# Side-chain edits at the interface of a nanobody and a clan AA aspartic protease

The target is a clan AA aspartic protease from unclassified Ignavibacteriota.

Target sequence: MQTIGRIEKVNLVDLGFLDLDSKIDSGASTSALHAQNIKKVKIDDKYYVIFRMLDKSHPSYEDNDIKLPLYKIKRVKSSNGFTQKRYSIQTRMKLGKKIYRIEFTLTDRKDMKYPILLGTKFLKKKFLIDVSNKFIISSQ

Starting nanobody (VHH), numbered sequentially along the chain: EVQLVESGGGLVQAGGSLRLSCVASGINLGVMSIAWYRQPPGNERDWVATINFSNQTYADSVKGRFTVSRDNAKNTLYLQMNSLEPEDTATYYCWDIAKRIWGQGTLVTVSS

In silico complex, binder last:
Amino acid sequence: MQTIGRIEKVNLVDLGFLDLDSKIDSGASTSALHAQNIKKVKIDDKYYVIFRMLDKSHPSYEDNDIKLPLYKIKRVKSSNGFTQKRYSIQTRMKLGKKIYRIEFTLTDRKDMKYPILLGTKFLKKKFLIDVSNKFIISSQ
Amino acid sequence: EVQLVESGGGLVQAGGSLRLSCVASGINLGVMSIAWYRQPPGNERDWVATINFSNQTYADSVKGRFTVSRDNAKNTLYLQMNSLEPEDTATYYCWDIAKRIWGQGTLVTVSS
């Protein structure tokens, strides 16, 4: 198993967003991606999610909508105890030299310090987490 | 039905240039994210470049040598490859990110 730092830089290569900070979150099952204006639409009998990556406070923000197939609808319990419905998408993420297919739930959380959270569904059987260090894989 | 057809591959000497085309049908390239990938012989497909709306991003190995562009009137995506090296030898594919459709690929061989 490869060692991963508590923070890594990743590239969402299909979406064209490079060098995004990701928090490695062993307390979460499904990975999360910060986005705004998240809505489900139906086009030609298939469901898609339209969203805006990040928010205007982020240096990588672009004023462009992204449309991807809806992967799943997930119910997520918030820190306040309320259950929220979140849409997920699949995309490709480069971490170090490898490209991974990964599911992200889309979340509009202005208090997110990092644009990406990497959960256990992605991490398990691939990585050991070094909580004392950052940028172990992404500095190579 | 959505189809992507790549063309423009061939044999070229190191230092040379090629322009690949990806013609789309059943979609409008002007509003979609499309990527170029390549598969070197005996290896996995690797990312080359992405264009979404007006933004272009490149893998480090091709930055400064390759340029992705689109012609919305022809519904065609281009990959201009300059200063080609033997390591650029691969089958090059279009990838429609939203529809998750690959083209059939076009082979580029760079001889030393």
């Amino acid at each position: 198993m490869q060692t991963i730092g508590r923070i890594e830089k990743v590239n969402l290569v299909d979406l064209g967003f490079l060098d995004l900070d990701s928090k490695i979150d062993s307390g979460a099952s499904t990975s999360a991606l910060h986005a705004q204006n998240i809505k489900k639409v139906k086009i030609d009998d298939k469901y898609y999610v339209i969203f805006r990556m990040l928010d205007k406070s982020h240096p990588s923000y672009e004023d462009n909508d992204i449309k991807l197939p809806l992967y799943k609808i997930k119910r997520v319990k918030s820190s306040n105890g309320f259950t929220q419905k979140r849409y997920s998408i699949q995309t490709r993420m480069k971490l170090g030299k490898k490209i991974y297919r990964i599911e992200f739930t889309l979340t509009d959380r202005k208090d997110m310090k990092y644009p990406i959270l990497l959960g256990t569904k992605f991490l398990k059987k691939k990585f050991l987490i070094d909580v004392s260090n950052k940028f172990i894989i992404s500095s190579q | 039905e959505v189809q992507l057809v790549e063309s423009g591959g061939g044999l070229v000497q190191a230092g040379g240039s090629l322009r690949l085309s990806c013609v789309a049908s059943g979609i409008n390239l002007g509003v979609m994210s499309i990527a170029w990938y390549r598969q070197p012989p005996g290896n996995e497909r690797d990312w080359v470049a992405t264009i979404n709306f007006s933004n272009q991003t490149y893998a480090d190995s091709v930055k400064g040598r390759f340029t992705v562009s689109r012609d919305n009137a022809k519904n065609t995506l281009y990959l201009q490859m300059n200063s080609l090296e033997p390591e650029d030898t691969a089958t090059y594919y279009c990838w429609d990110i939203a529809k998750r459709i690959w083209g059939q690929g076009t082979l580029v061989t760079v001889s030393s």

Every structure and outcome here is a computed prediction, and none is confirmed by experiment.

## The CDR3 loop

The first trial makes the paired edit A98P/R100K in the binder's CDR3. A98 lies in light contact with target Y48, K67, L68 and P69, while R100 hydrogen-bonds to the backbone and side chain of target Q90 and sits near the like charge of target R101. The pair is predicted to reduce binding sharply relative to the parent sequence, meaning the best design so far, here the starting one. The variant has no reliable placement on the target. Proline may distort the loop by restricting its backbone, but the two effects cannot be separated, and neither edit is kept.

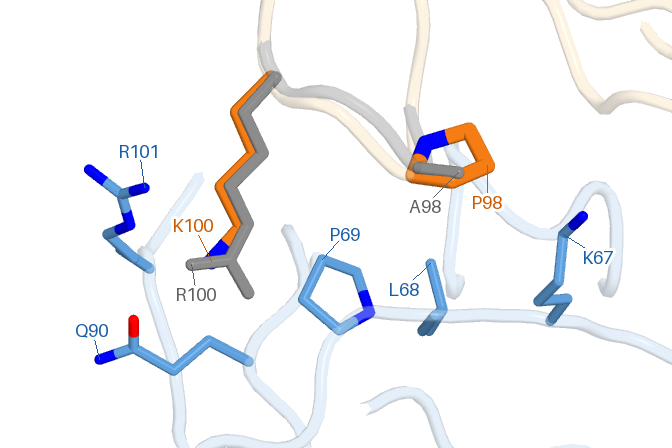
A98P/R100K is laid onto the parent's pose beside target K67, L68, P69, Q90 and R101, with old side chains gray, new ones orange and target residues blue. Here and below, any dashes link polar atoms that lie close in one sampled model; the discussion ignores those that don't recur across predictions.

The next edit, I97T, replaces a CDR3 isoleucine that rests against target D14. With I97T in place, the binder is predicted to outperform the parent sequence. Threonine keeps that contact, adds a hydrogen bond to the D14 backbone and also meets target L68. It is branched like isoleucine but smaller and carries a hydroxyl, which probably suits a site where polar and nonpolar groups lie side by side. I97T is carried forward.

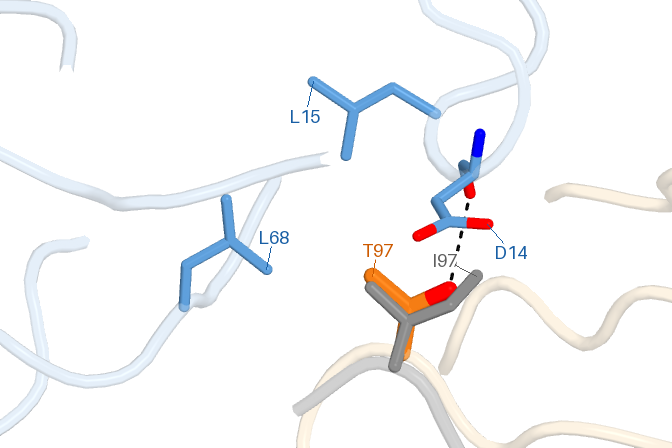
I97T is shown with target D14, L15 and L68.

R100K is then tried alone. In the current parent, binder R100 lies against target P69, still close to target R101. The computed binding outcome, compared with the parent sequence, is a loss. Lysine also reaches P69, and binder Y37 gains a contact with target R92, so the contacts do not explain the decline. Arginine stays.

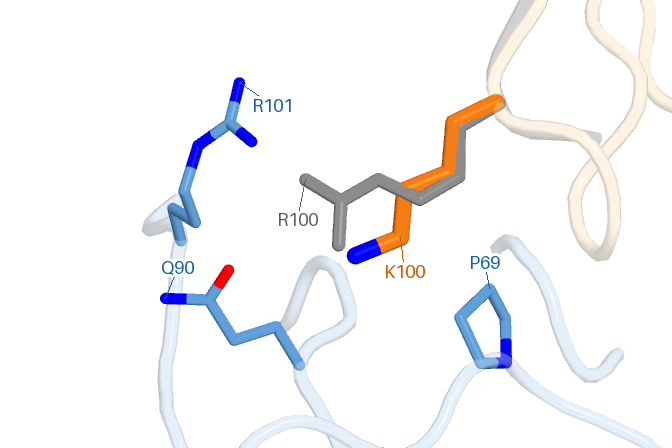
R100K is shown with target P69, Q90 and R101.

## The surface around target D14

S33M/A98R alters two small binder residues: S33 in CDR1, which grazes target D14 and L15, and A98, at the edge of target Y48 and K67 to P69. According to the prediction, this variant binds far worse than the parent sequence. No dependable bound arrangement emerges. Two long side chains may be more than the interface can accommodate, although the trial does not show which is responsible. Both edits are dropped.

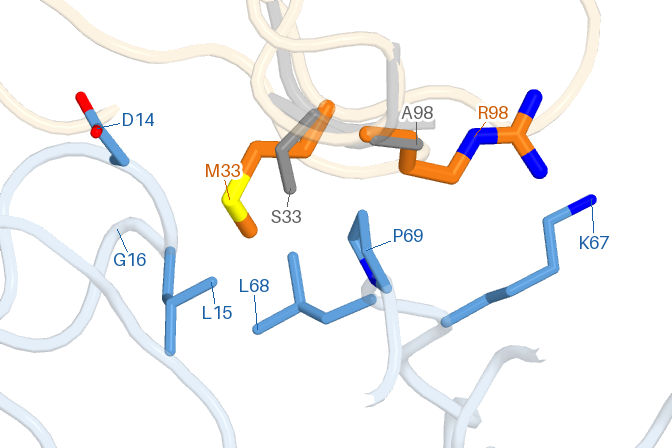
S33M/A98R is laid onto the parent's pose near target D14, L15, G16, K67, L68 and P69.

Y58H/T97D pairs a CDR2 edit with one in CDR3. Binder Y58 only brushes target L18, whereas T97 bonds to the backbone of target D14 and fits against D14 and L68. In the prediction, this mutant looks like a step backward. H58 makes no lasting contact. D97 keeps the packing and finds a hydrogen bond to target T91, and binder Y37 meets target R92, but the bond to the D14 backbone is gone and two carboxylates now lie close together. Their repulsion is a plausible cause, though Y58H may contribute. The parent sequence is unchanged.

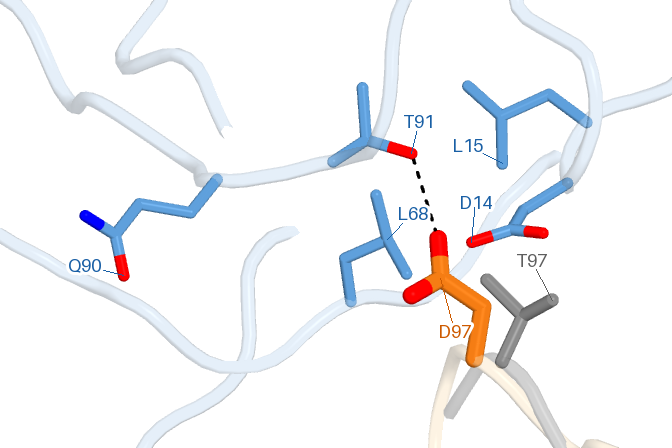
T97D is shown with target D14, L15, L68, Q90 and T91.

S33D substitutes aspartate for the CDR1 serine that lightly touches target D14 and L15. The edit is predicted to reduce binding greatly and is not kept. The variant cannot be placed with confidence, so its contacts are unknown. A reasonable inference is that a negative charge is poorly tolerated so near target D14, in keeping with the previous trial.

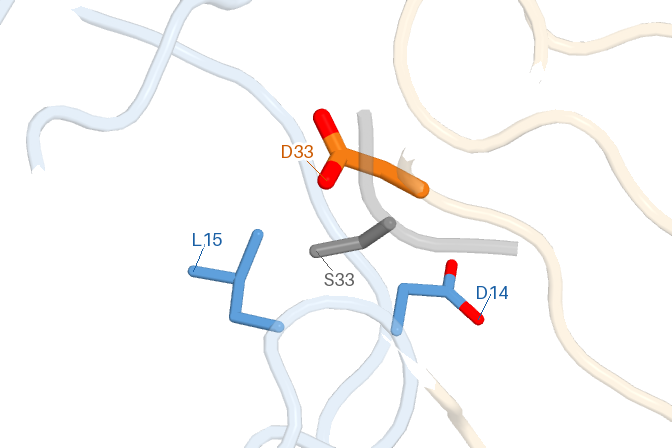
S33D is laid onto the parent's pose beside target D14 and L15.

T97W exchanges the binder threonine that contacts target L68 and bonds to the D14 backbone. With tryptophan in place, the binder is expected to underperform the parent sequence by a wide margin. Its position on the target becomes uncertain. The indole ring is probably too large for a space that accepts isoleucine and favors threonine, and T97 is retained.

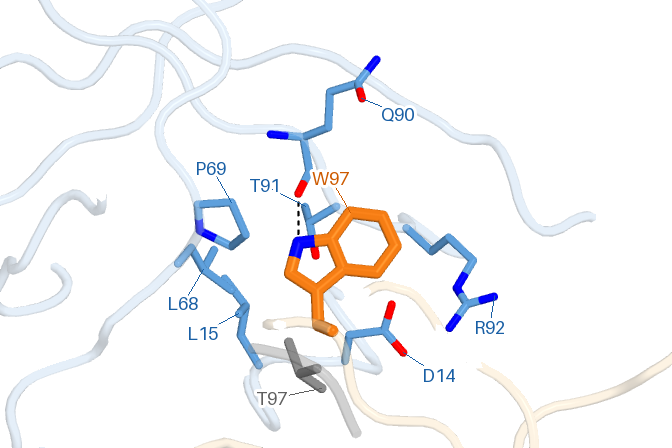
T97W is shown with target D14, L15, L68, P69, Q90, T91 and R92.

A35H changes a CDR1 alanine in marginal contact with target D14. Against the parent sequence, the predicted outcome is a large loss, again without a trustworthy pose. Binder Y37, W95 and T97 already gather around D14, and an imidazole ring may crowd that group. Alanine remains.

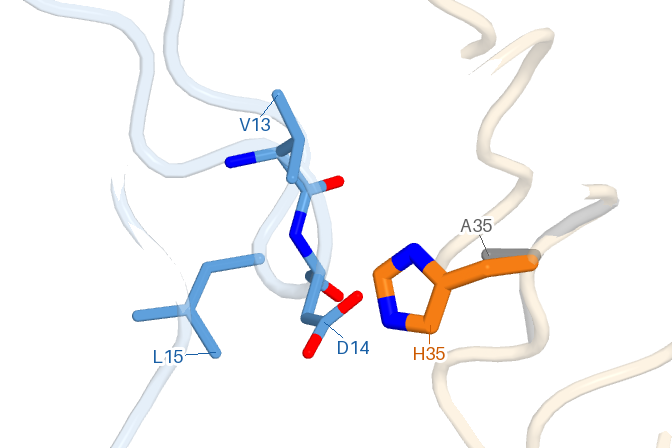
A35H is laid onto the parent's pose near target V13, D14 and L15.

## CDR1 and the loops facing target E62 to P69

V31N edits a CDR1 valine that has no consistent contact with the target. According to the prediction, the variant binds better than the parent sequence. Asparagine makes no consistent contact either, so the interface offers no direct explanation. An effect on loop shape, or a preference for a polar residue here, is possible but speculative. V31N joins I97T in the parent sequence.

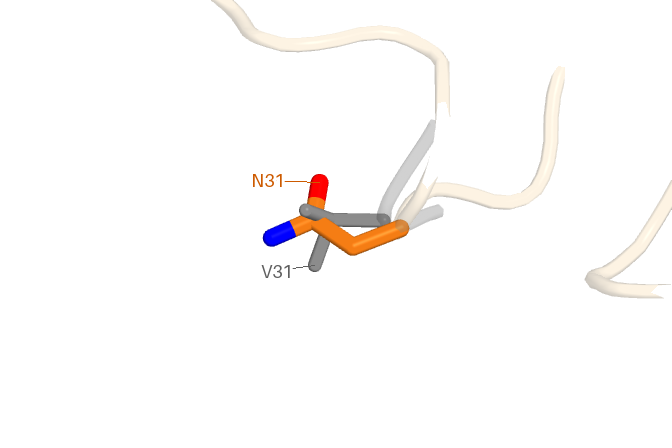
V31N is shown with no target residue near enough to be drawn.

N52R lengthens a CDR2 side chain that, in this parent, only skims target L15 and E62. As modelled, the mutant looks like a wash. Arginine nevertheless hydrogen-bonds to the backbone of target L15, lies against F17 and I66, and forms a salt bridge with E62. The cost of ordering and desolvating a long charged side chain may offset these interactions. The edit is not adopted from this trial.

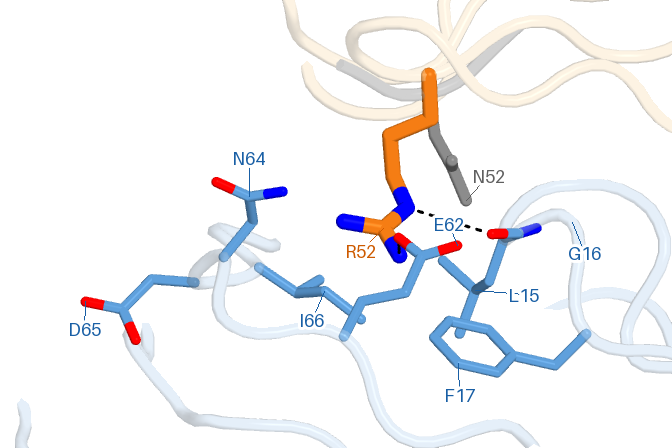
N52R is shown with target L15, G16, F17, E62, N64, D65 and I66.

A98N places an amide where the binder's alanine loosely borders target Y48, K67, L68 and P69. The predicted effect is weaker binding. N98 bonds to the backbone of target K67 and binder N52 gains a hydrogen bond to target E62, but binder M32 loses its contact with K67. The new polar interactions may not repay the lost packing and the cost of drawing an amide out of water. A98 stays.

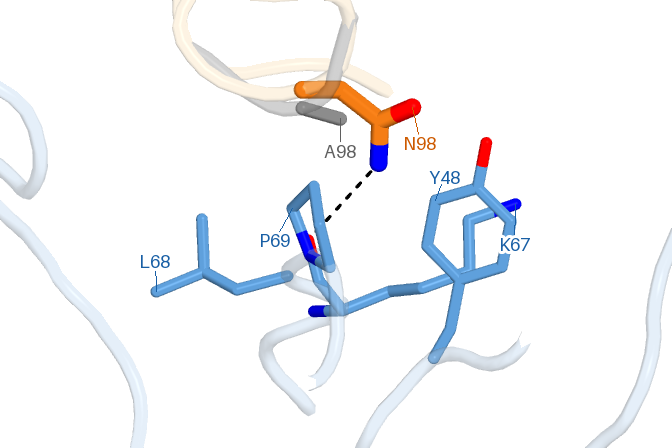
A98N is shown with target Y48, K67, L68 and P69.

A98V puts a branched nonpolar residue at the same lightly engaged position. With it in place, the binder roughly matches the parent sequence in predicted binding. Valine settles against target Y48 and K67, while binder T97 loses its bond to the target D14 backbone and binder R100 leaves target P69. Closer packing at one point of CDR3 seems to be paid for on either side, and the edit is set aside.

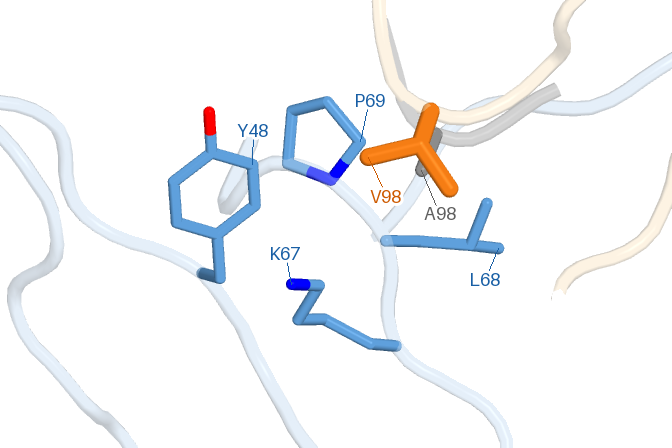
A98V is shown with target Y48, K67, L68 and P69.

S33I revisits the CDR1 serine, which now makes only a glancing contact with target D14. The computed outcome is about level with the parent sequence. Isoleucine meets target L15 and I66, and binder N52 bonds to target E62, but binder M32 again parts from target K67. These changes appear to cancel, and serine is kept. Because a larger nonpolar residue is tolerated, the loss with S33D more likely reflects charge than size.

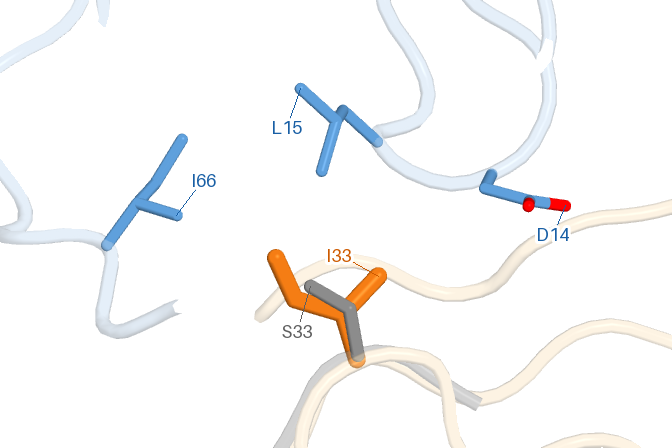
S33I is shown with target D14, L15 and I66.

## The CDR2 face

N55Y replaces a binder asparagine that both touches and hydrogen-bonds to target E62. According to the prediction, the variant binds far worse than the parent sequence. Tyrosine still lies against E62 but makes no hydrogen bond to it, and binder R100 loses its contact with target P69. The carboxylate probably needs a well-placed polar partner, which the rigid ring fails to supply. The edit is discarded.

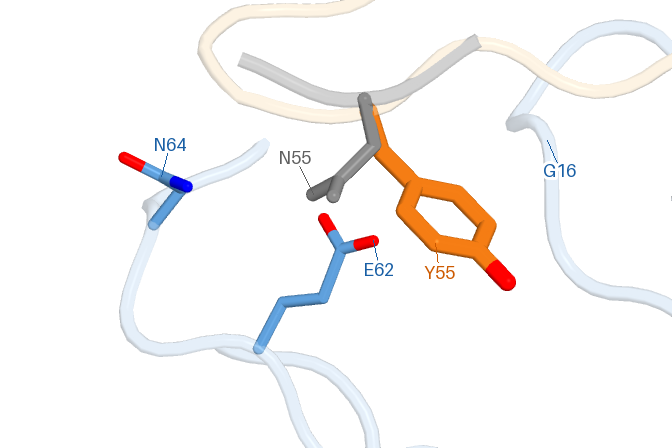
N55Y is shown with target G16, E62 and N64.

T50S/Y58Q edits both ends of CDR2. Binder T50 bonds to the backbone of target V13 and rests on G16, while binder Y58 is in faint contact with target L18. In the prediction, this mutant looks like a long step backward. Serine preserves the hydrogen bond but not the G16 contact, and glutamine stays at the fringe of L18. The threonine methyl group may matter for fit, or the tyrosine may support the loop, but the small change in contacts hardly accounts for so large a loss. Neither edit is isolated, and neither is kept.

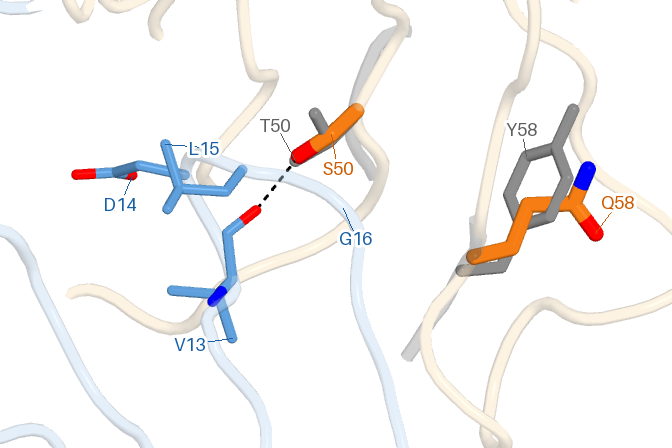
T50S/Y58Q is shown with target V13, D14, L15 and G16.

N52R/N55K introduces two basic residues where binder N52 skims target L15 and E62 and binder N55 bonds to E62. The pair is predicted to enhance binding over the parent sequence. Both new side chains form salt bridges with E62. R52 also bonds to the backbones of target L15 and D65 and lies against F17, while K55 rests on E62 and bonds to the backbone of target G16. Elsewhere, binder Y37 gains contact with target R92. Since N52R alone is neutral on the same parent, adding N55K makes the difference, although whether lysine needs the neighboring arginine is untested. Flexible cations probably suit this patch because they can reach both the carboxylate and nearby backbone carbonyls. Both edits are carried forward.

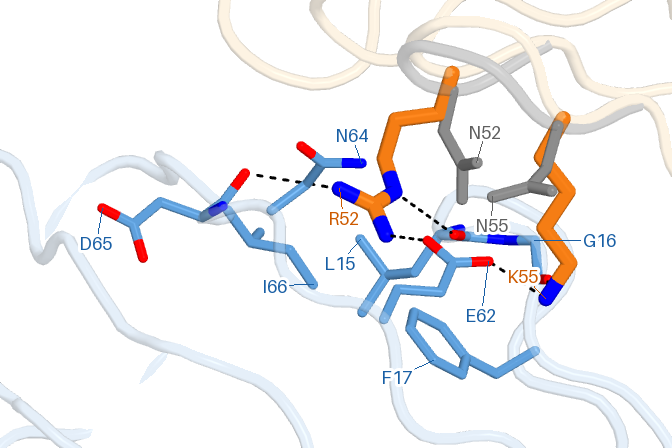
N52R/N55K is shown with target L15, G16, F17, E62, N64, D65 and I66.

## The interface as a whole

The best design is V31N/N52R/N55K/I97T. It is predicted to bind far better than the starting nanobody, and its interface is modelled with confidence.

Final sequence: EVQLVESGGGLVQAGGSLRLSCVASGINLGNMSIAWYRQPPGNERDWVATIRFSKQTYADSVKGRFTVSRDNAKNTLYLQMNSLEPEDTATYYCWDTAKRIWGQGTLVTVSS

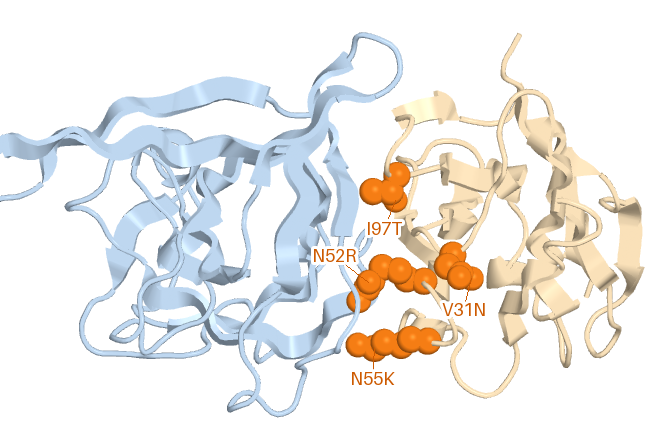
The whole final complex shows the target in pale blue and the binder in pale orange, with the side chains of V31N/N52R/N55K/I97T as orange spheres.

The predictions favor a binder that surrounds target D14 with uncharged hydrogen-bonding groups: binder Y37 and W95 engage its side chain, and S33 and T97 its backbone. At target E62 they favor the basic pair R52 and K55, which also bond to the neighboring target backbone. Aromatic binder residues supply much of the packing, with Y37, W95 and W102 on target R92, W47 on V13 and L18, and F53 on N64. Binder T50 bonds to the backbone of target V13, binder T57 covers target G16 and L18, and binder D46 forms a salt bridge with target K94.

Elsewhere on the binder, the predictions prefer arginine to lysine at 100, asparagine to valine at 31, and a small nonpolar residue at 98. They disfavor acidic residues near target D14, bulky rings at binder positions 35, 55 and 97, and the combined edit T50S/Y58Q. Extra contacts alone bring no assured gain in predicted binding, particularly when they displace existing ones.